# Shaping a nanobody against the toxin HigB-2

The starting design is a 118-residue nanobody (VHH) with no reliably predicted position on its target, the toxin HigB-2 from Omnitrophica bacterium RIFCSPHIGHO2_02_FULL_51_18. All structures and binding changes here come from a computer model's assessment of predicted interfaces, and none is measured.

Target sequence: MQFIETTVFTKLICELLSEKEYWGLQTALAGNPKAGDLIPGGRGLRKIRWRSGKKGKGKSGGIRVIYYCFSTERLYMIYAYEKSKQGDLTKHQLKVLSAYVVKGVL

Starting nanobody: QVQLVEYGGGSVQAGGYLRLSCVASGSISSIYYQGWYRQAPGKERELVASINRRGTIDYADSVKGRFTISRDNAKNTVYLQMNSLKPEDTAVYYCAALDRGRTSRLYWGQGTQVTVSS

Co-folded model of the target and the binder:
């Protein structure tokens, strides 16, 4: 299983998850690459919920990870955000991330 | 690319001990996380123990105090010392490694059977 990270994802995930938490996410996705829900209008982008032990996040303590499942052996790790700071992706963000993945995957 | 080979599995009676080893070869300089997972029949693969490059160790609650992970960097080998074995520890044990970069890859060994009889 290969994980290809965008530059922005790499920065965000280091801020949002510990190494242990991110390794847990990677092993979960290796076992089930389609575990995340398809995002409506996301052109194949998926969203998976993950727990963060980094405090200051409030009661939910959760993050959202946006990724693209290219195959069972290759995932593109695109974006991440705190649930407490952002509900859903904006239409603009979704358009940008979707277009990036379509162009970058091929 | 990384290749992982597990050794040391076998059959033992409850209360016994085993030492597993995992030898890594290939492009191993970028390995950041190594660990042991196990899978019993009909169950999902679960974390047993992990060690990162800095030497930070984590254990599953079910094995704390009984199992010890260690690493010999000169031999590119990670060990799992399993003491006070119980029938519930019966599983196929897998070595895992994660390399780190813009592209990271999770590698698995082929697994080694551990059987603990009462």
């Amino acid at each position: 299983m290969q994980f290809i990270e965008t530059t922005v994802f790499t920065k965000l995930i280091c801020e949002l998850l510990s190494e242990k938490e991110y390794w847990g996410l990677q092993t979960a996705l290796a076992g089930n690459p389609k575990a995340g829900d398809l995002i409506p209008g996301g052109r194949g982008l998926r969203k998976i919920r993950w727990r963060s032990g980094k405090k200051g996040k409030g009661k939910s303590g959760g993050i959202r990870v946006i990724y693209y499942c290219f195959s069972t052996e290759r995932l593109y790790m695109i974006y991440a955000y705190e649930k407490s700071k952002q509900g859903d992706l904006t239409k603009h963000q979704l358009k940008v991330l979707s277009a990036y993945v379509v162009k970058g995957v091929l | 690319q990384v290749q992982l080979v597990e050794y040391g599995g076998g059959s033992v009676q409850a209360g016994g001990y085993l030492r597993l080893s995992c030898v890594a070869s290939g492009s191993i300089s970028s390995i950041y996380y190594q660990g042991w997972y196990r899978q019993a029949p009909g169950k999902e693969r679960e974390l047993v123990a992990s060690i990162n490059r800095r030497g930070t160790i984590d254990y599953a609650d079910s094995v704390k105090g009984r199992f010890t992970i260690s690493r010999d960097n000169a031999k590119n080998t990670v060990y799992l010392q399993m003491n006070s074995l119980k029938p519930e520890d019966t599983a196929v044990y897998y070595c895992a490694a994660l390399d780190r970069g813009r592209t990271s890859r999770l590698y698995w060994g082929q697994g080694t059977q551990v059987t603990v009889s009462s």

Residues are numbered consecutively along each chain, without an antibody numbering scheme. Each step applies its swaps to the best nanobody so far, the parent sequence, which changes only when a step improves on it.

## The CDR1 and CDR3 loops

Step 1 makes Tyr33→Trp/Thr103→Ile/Ser104→Glu, one swap in CDR1 and two in CDR3, at positions with no known contacts. The combination is expected to hurt. The nanobody remains unplaced, so contacts cannot explain why.

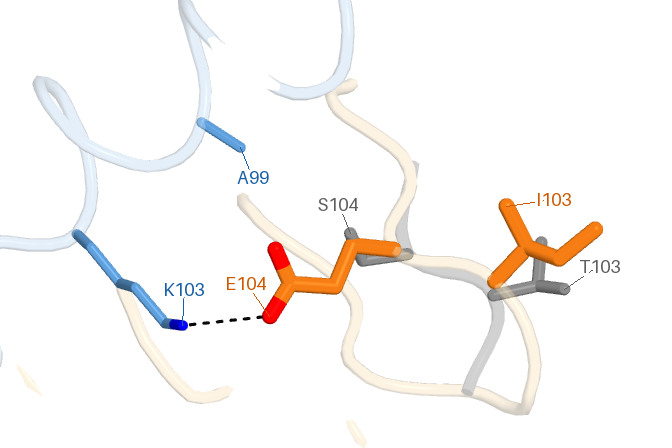
Ser104→Glu and Thr103→Ile by target Ala99 and Lys103, with the old binder laid onto the new pose; old side chains are gray, new ones orange and target residues blue. These views use one predicted model apiece and draw its polar contacts as dashes; the description keeps to bonds found in a majority of the models.

Step 2, Tyr33→Phe/Thr103→Ile, removes a hydroxyl from each of two of those residues. Predicted affinity is essentially unchanged, and the placement stays uncertain.

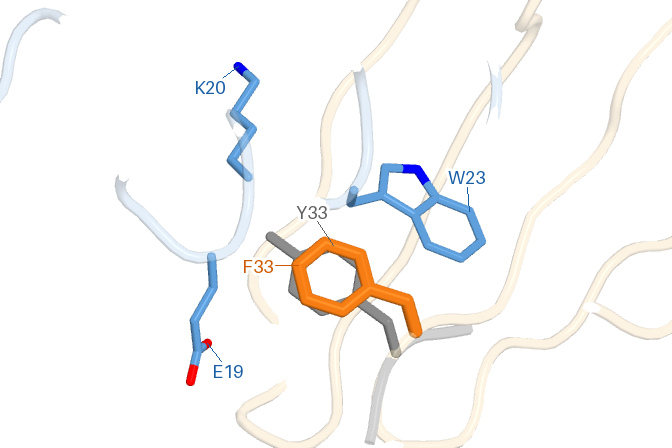
Tyr33→Phe with target Glu19, Lys20 and Trp23.

In step 3, Tyr32→Leu/Tyr33→Val/Leu106→Trp trades two CDR1 rings for aliphatic groups and adds a ring to CDR3, again without known partners. The modelled interaction gets weaker, with no dependable structure to suggest a cause.

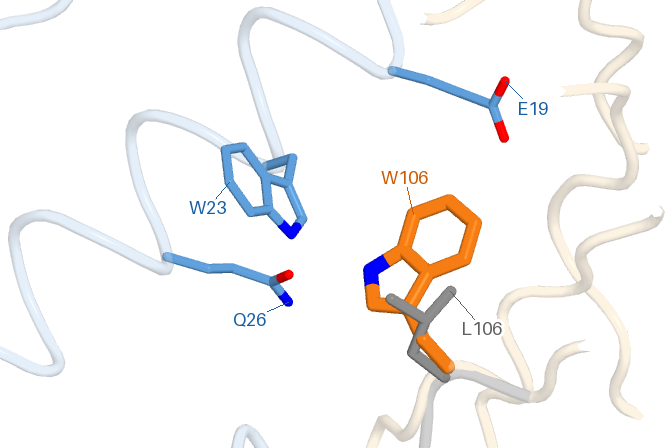
Leu106→Trp with target Glu19, Trp23 and Gln26, the old binder laid onto the new pose.

Step 4, Tyr32→Glu/Arg100→Tyr, makes the same two unplaced loops more negative. This is predicted to weaken binding, and the complex stays ill-defined.

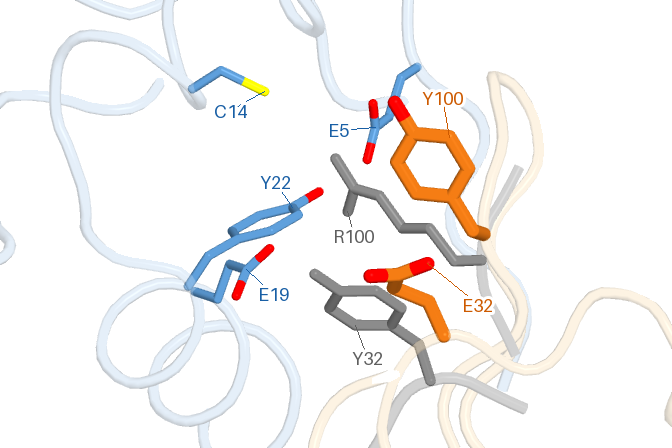
Arg100→Tyr and Tyr32→Glu with target Glu5, Cys14, Glu19 and Tyr22.

Step 5 introduces Thr56→Ser/Thr103→Val/Arg105→Thr in CDR2 and CDR3, where the old residues have no established contacts. Predicted affinity increases, a well-defined complex appears, and this becomes the parent sequence. Val103 rests against target Gln2 and Ile4, and Thr105 against target Gln2, while Ser56 has no lasting partner.

CDR3 now pairs its backbone with the target's N-terminal strand. Valine and threonine are β-branched and favor extended backbones, which may encourage that pairing. Branching at 103 is probably not the whole story, since the original threonine and the isoleucine of step 2 have it too.

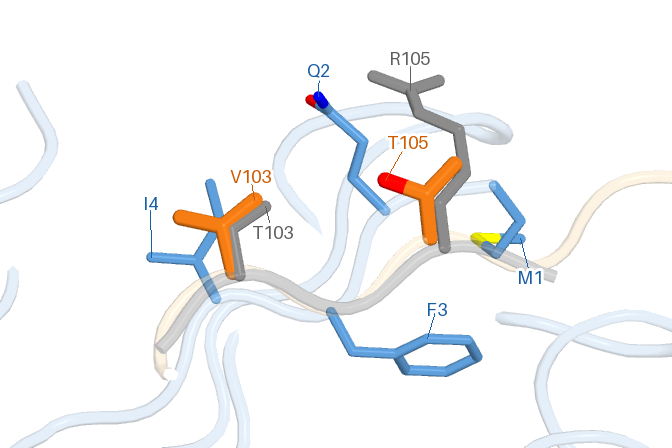
Thr103→Val and Arg105→Thr with target Met1, Gln2, Phe3 and Ile4.

## Between the target's helix and strand

Step 6 is Tyr32→His/Tyr33→Val/Ser104→Thr. Tyr32 lies against target Glu19 and hydrogen-bonds to it. Tyr33 touches target Glu19 and Trp23 and bonds to the backbone of target Lys20, while Ser104 pairs backbones with target Phe3. The swaps are predicted to destabilize the complex. The defined placement is lost, possibly because valine is too short to span the helix surface that tyrosine covers.

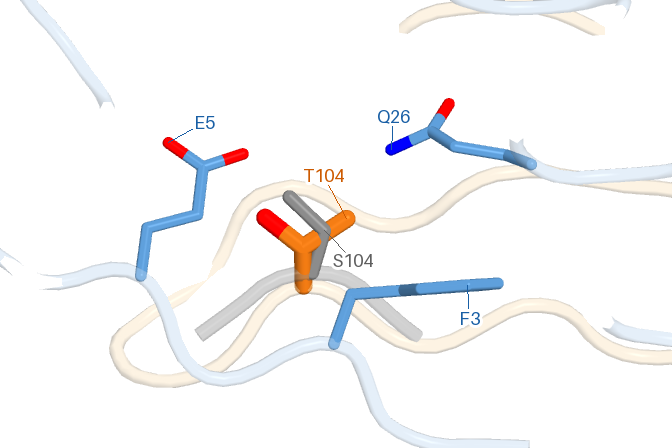
Ser104→Thr with target Phe3, Glu5 and Gln26.

Tyr33→Gly/Leu98→Ala/Thr105→Ala, step 7, trims Tyr33 along with Leu98, its fellow contact on target Trp23, and Thr105, which touches target Gln2. Predicted affinity decreases sharply. No reliable arrangement remains, plausibly because so much packing surface disappears at once.

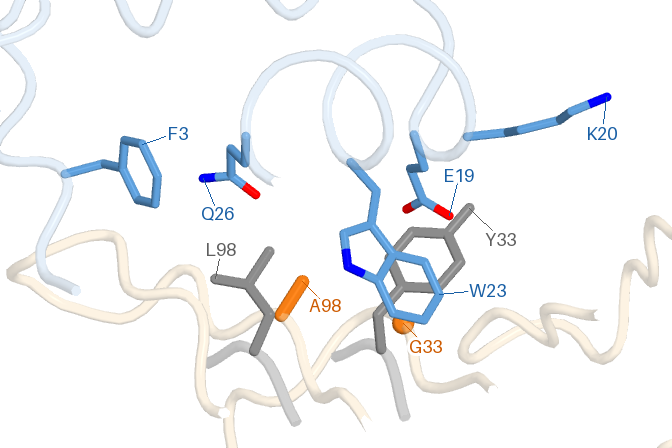
Tyr33→Gly and Leu98→Ala with target Phe3, Glu19, Lys20, Trp23 and Gln26.

Step 8, Tyr32→Ser/Tyr33→Val/Arg102→His, replaces both helix-facing tyrosines and an arginine that hydrogen-bonds to target Thr7 and pairs backbones with target Glu5. It is expected to hurt. The nanobody again lacks a settled position, perhaps because shorter side chains loosen its hold on both helix and strand.

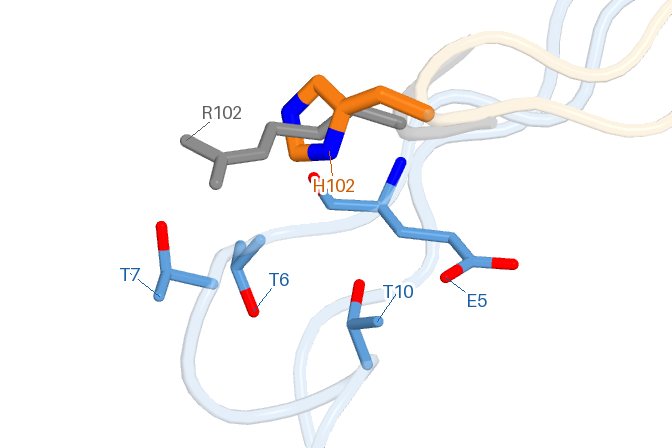
Arg102→His with target Glu5, Thr6, Thr7 and Thr10.

Step 9 tests Asp58→Ser/Gly101→Met. Asp58 in CDR2 packs against target Lys20 in a salt bridge, and Gly101 only grazes target Glu5. The modelled interaction gets much weaker, and the placement becomes uncertain. Serine may not reach the lysine, or the loop may need glycine's flexibility.

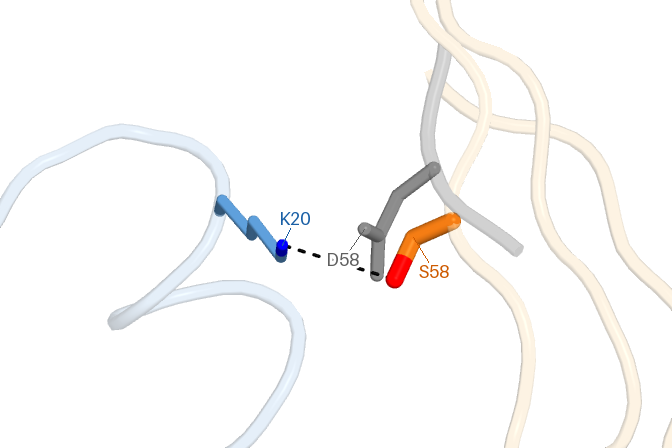
Asp58→Ser with target Lys20.

Step 10 combines Tyr33→Arg/Asp99→Thr/Arg100→Lys. Tyr33 covers target Glu19 and Trp23, Asp99 has no regular partner, and Arg100 forms a salt bridge with target Glu5 while touching target Tyr22. Predicted binding stays about level, so the parent sequence stands. Arg33 keeps the tyrosine's packing and adds a salt bridge to target Glu19, whereas Lys100 makes no lasting contact. The gain and loss may cancel.

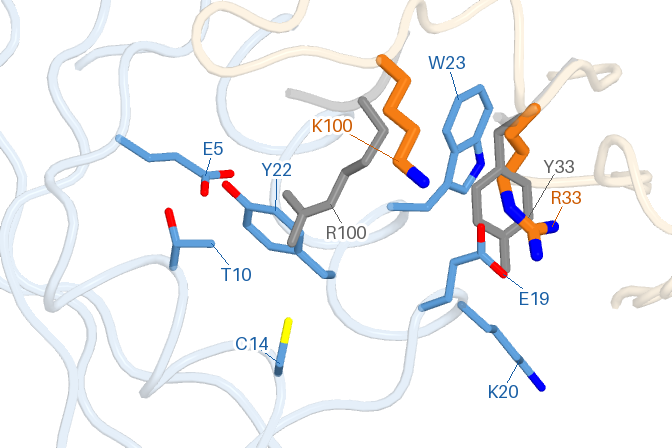
Tyr33→Arg and Arg100→Lys with target Glu5, Thr10, Cys14, Glu19, Lys20, Tyr22 and Trp23.

Step 11, Tyr32→Asn/Tyr33→Arg, changes only the two tyrosines beside target Glu19. The pair is predicted to strengthen binding and is carried forward. Asn32 keeps a hydrogen bond to the glutamate, and Arg33 forms a salt bridge with it while lying against target Trp23. Arginine probably suits this spot because its long stem can pack while its tip meets the acid. The gain comes even though Arg102 loses its bond to target Thr7.

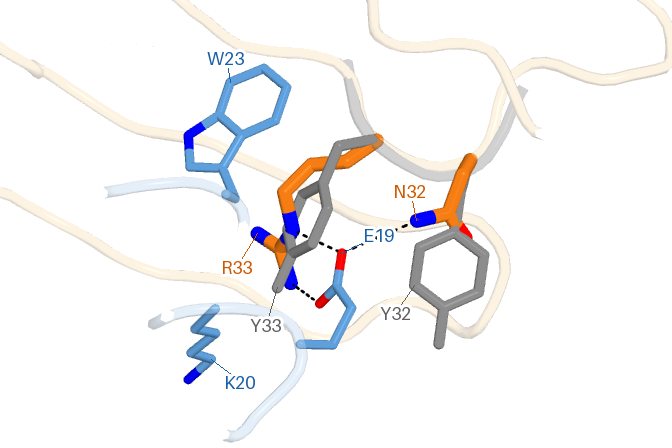
Tyr33→Arg and Tyr32→Asn with target Glu19, Lys20 and Trp23.

## CDR2 and the helix face

Step 12 makes Ile57→Leu/Asp58→Gln/Arg100→Lys. In the current parent sequence, Ile57 brushes target Lys20, Asp58 packs against it without a salt bridge, and Arg100 has no consistent contact. The swaps are expected to help, and all are kept. Leu57 hydrogen-bonds to target Lys20 through its backbone, Gln58 maintains the packing, and Lys100 stays free. Removing the β-branch at 57 may let the backbone settle toward the lysine.

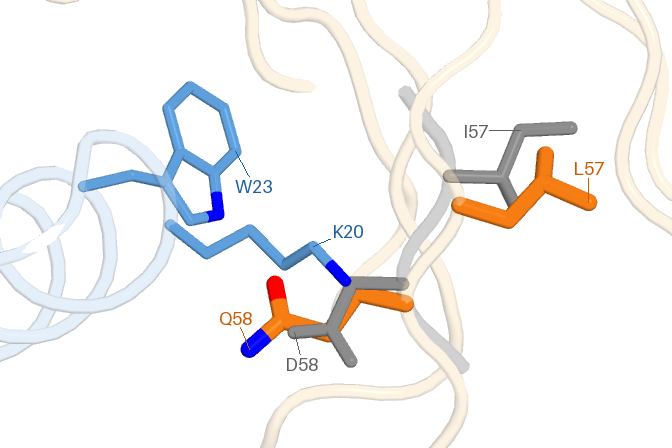
Asp58→Gln and Ile57→Leu with target Lys20 and Trp23.

In step 13, Asn52→Arg/Leu57→Phe enlarges that leucine and an asparagine hydrogen-bonded to target Glu19. This is predicted to destabilize the complex severely. The model no longer places the nanobody reliably. Arg33 already pairs with the glutamate, so another long cation may crowd the site, though the phenylalanine could also be responsible.

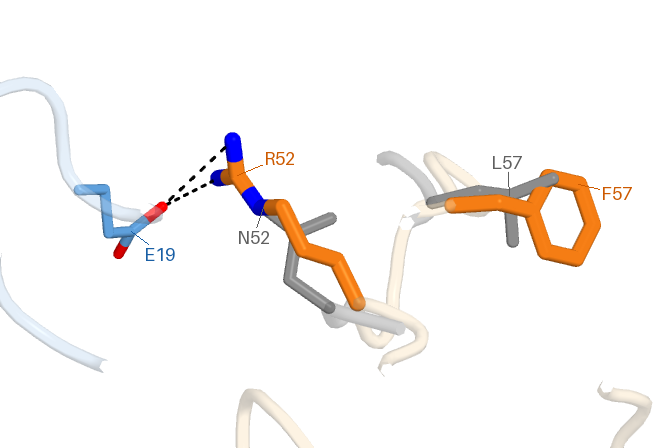
Asn52→Arg and Leu57→Phe with target Glu19.

Step 14 is Arg33→Ile/Gln58→Met/Ala96→Tyr. Arg33 spans target Glu19, Lys20 and Trp23, Gln58 touches target Lys20, and Ala96 sits against target Trp23. Predicted affinity decreases greatly. The nanobody shifts and the salt bridge is gone. Ile33, Met58 and Asn52 now touch target Trp23, but binder Tyr37 and Leu98 lose it, and Tyr96 only skims target Thr27. A ring in alanine's small space may push the surfaces out of register, compounding the lost charge pair.

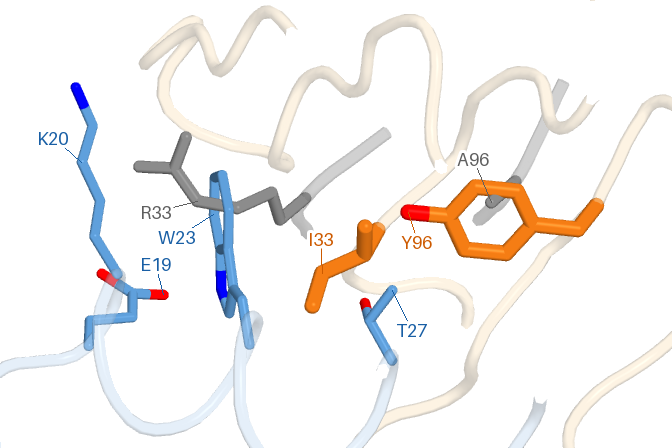
Arg33→Ile and Ala96→Tyr with target Glu19, Lys20, Trp23 and Thr27.

## Around target Trp23 and Phe3

Step 15, Gln34→Met/Asp99→Thr, alters a residue in light contact with target Trp23 and another with no stable partner. The modelled interaction gets stronger, giving a new parent sequence. The swapped residues gain no contacts themselves. Elsewhere, Leu98 reaches target Phe3, Arg102 regains backbone pairing with target Glu5, and Ser104 hydrogen-bonds to target Gln26. The benefit therefore seems indirect, perhaps through a better-seated CDR3.

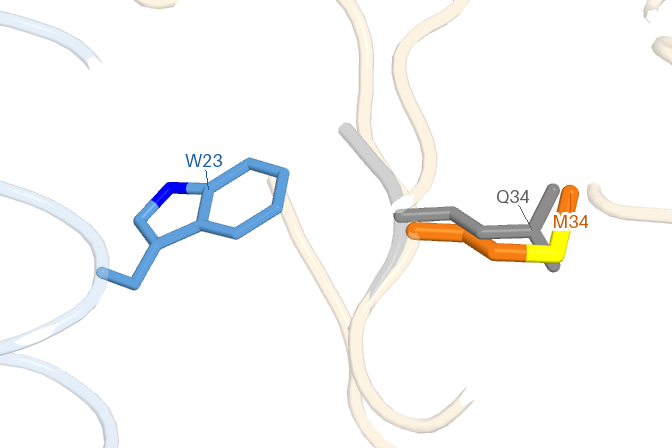
Gln34→Met with target Trp23.

Step 16 tries Asn52→Lys/Leu106→Val. Asn52 bonds to target Glu19, while Leu106 pairs backbones with target Met1 and packs against target Trp23 and Thr27. The swaps are predicted to weaken binding substantially. The complex loses its definition, as it did with the other long cation at 52. Valine may also be too short to reach from strand to helix.

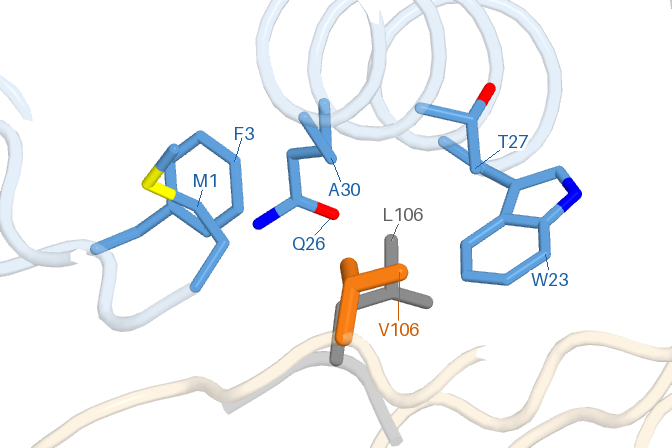
Leu106→Val with target Met1, Phe3, Trp23, Gln26, Thr27 and Ala30.

Step 17 is Gly101→Tyr/Ser104→Pro. Gly101 lightly touches target Glu5, and Ser104 bonds to the backbone of target Phe3 and to target Gln26. The change is expected to hurt. Tyr101 finds no steady partner. Pro104 packs against target Phe3 and retains a backbone bond, but the bond to target Gln26 goes. Leu98 also leaves target Phe3, and Arg102 unpairs from target Glu5, suggesting that the altered loop follows the strand less well.

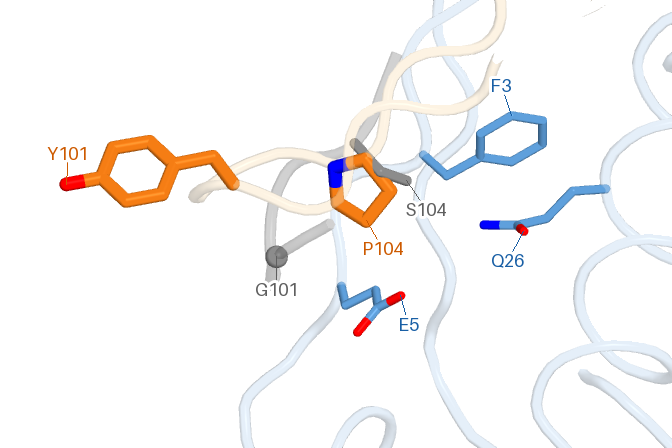
Ser104→Pro and Gly101→Tyr with target Phe3, Glu5 and Gln26.

## The whole interface

The best design is that of step 15, which also carries the swaps of steps 5, 11 and 12. Its predicted binding is far stronger than that of the start, and its interface is modelled with confidence.

Final nanobody: QVQLVEYGGGSVQAGGYLRLSCVASGSISSINRMGWYRQAPGKERELVASINRRGSLQYADSVKGRFTISRDNAKNTVYLQMNSLKPEDTAVYYCAALTKGRVSTLYWGQGTQVTVSS

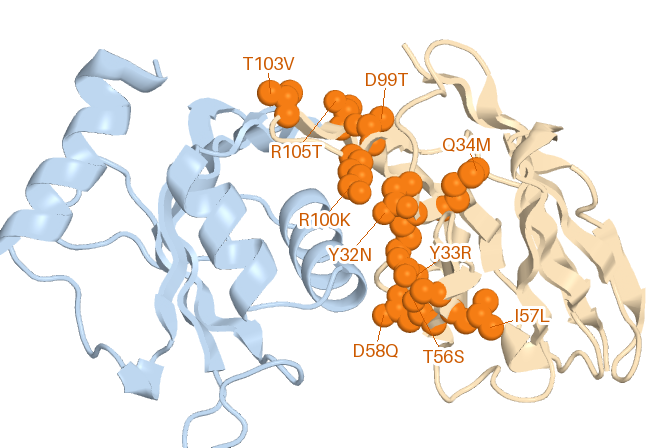
The final complex, with the target pale blue, the binder pale orange and side chains that differ from the start as orange spheres.

Because every step combines swaps, individual preferences are inferences. Along the target's N-terminal strand, the predictions favor an extended CDR3, with binder Arg102, Ser104 and Leu106 pairing backbones with target Glu5, Phe3 and Met1. Val103 covers target Gln2 and Ile4, the small polar Ser104 bonds to target Gln26, and the long Arg102 reaches target Thr7 and Thr10.

On the helix, they favor hydrogen-bond donors and a positive charge around target Glu19, supplied by Asn32, Asn52 and Arg33. Target Lys20 takes a backbone bond from Leu57 and packing from Gln58. Target Trp23 is surrounded by Arg33, Ser50, the hydrophobic Leu98 and Leu106, and framework Tyr37, which hydrogen-bonds to it and to target Thr27.

The designs predicted to fare worse suggest avoiding small or β-branched residues at binder position 33, long cations at 52, bulk at 96 or 101, shorter side chains at 98 or 106, and replacement of Ser104.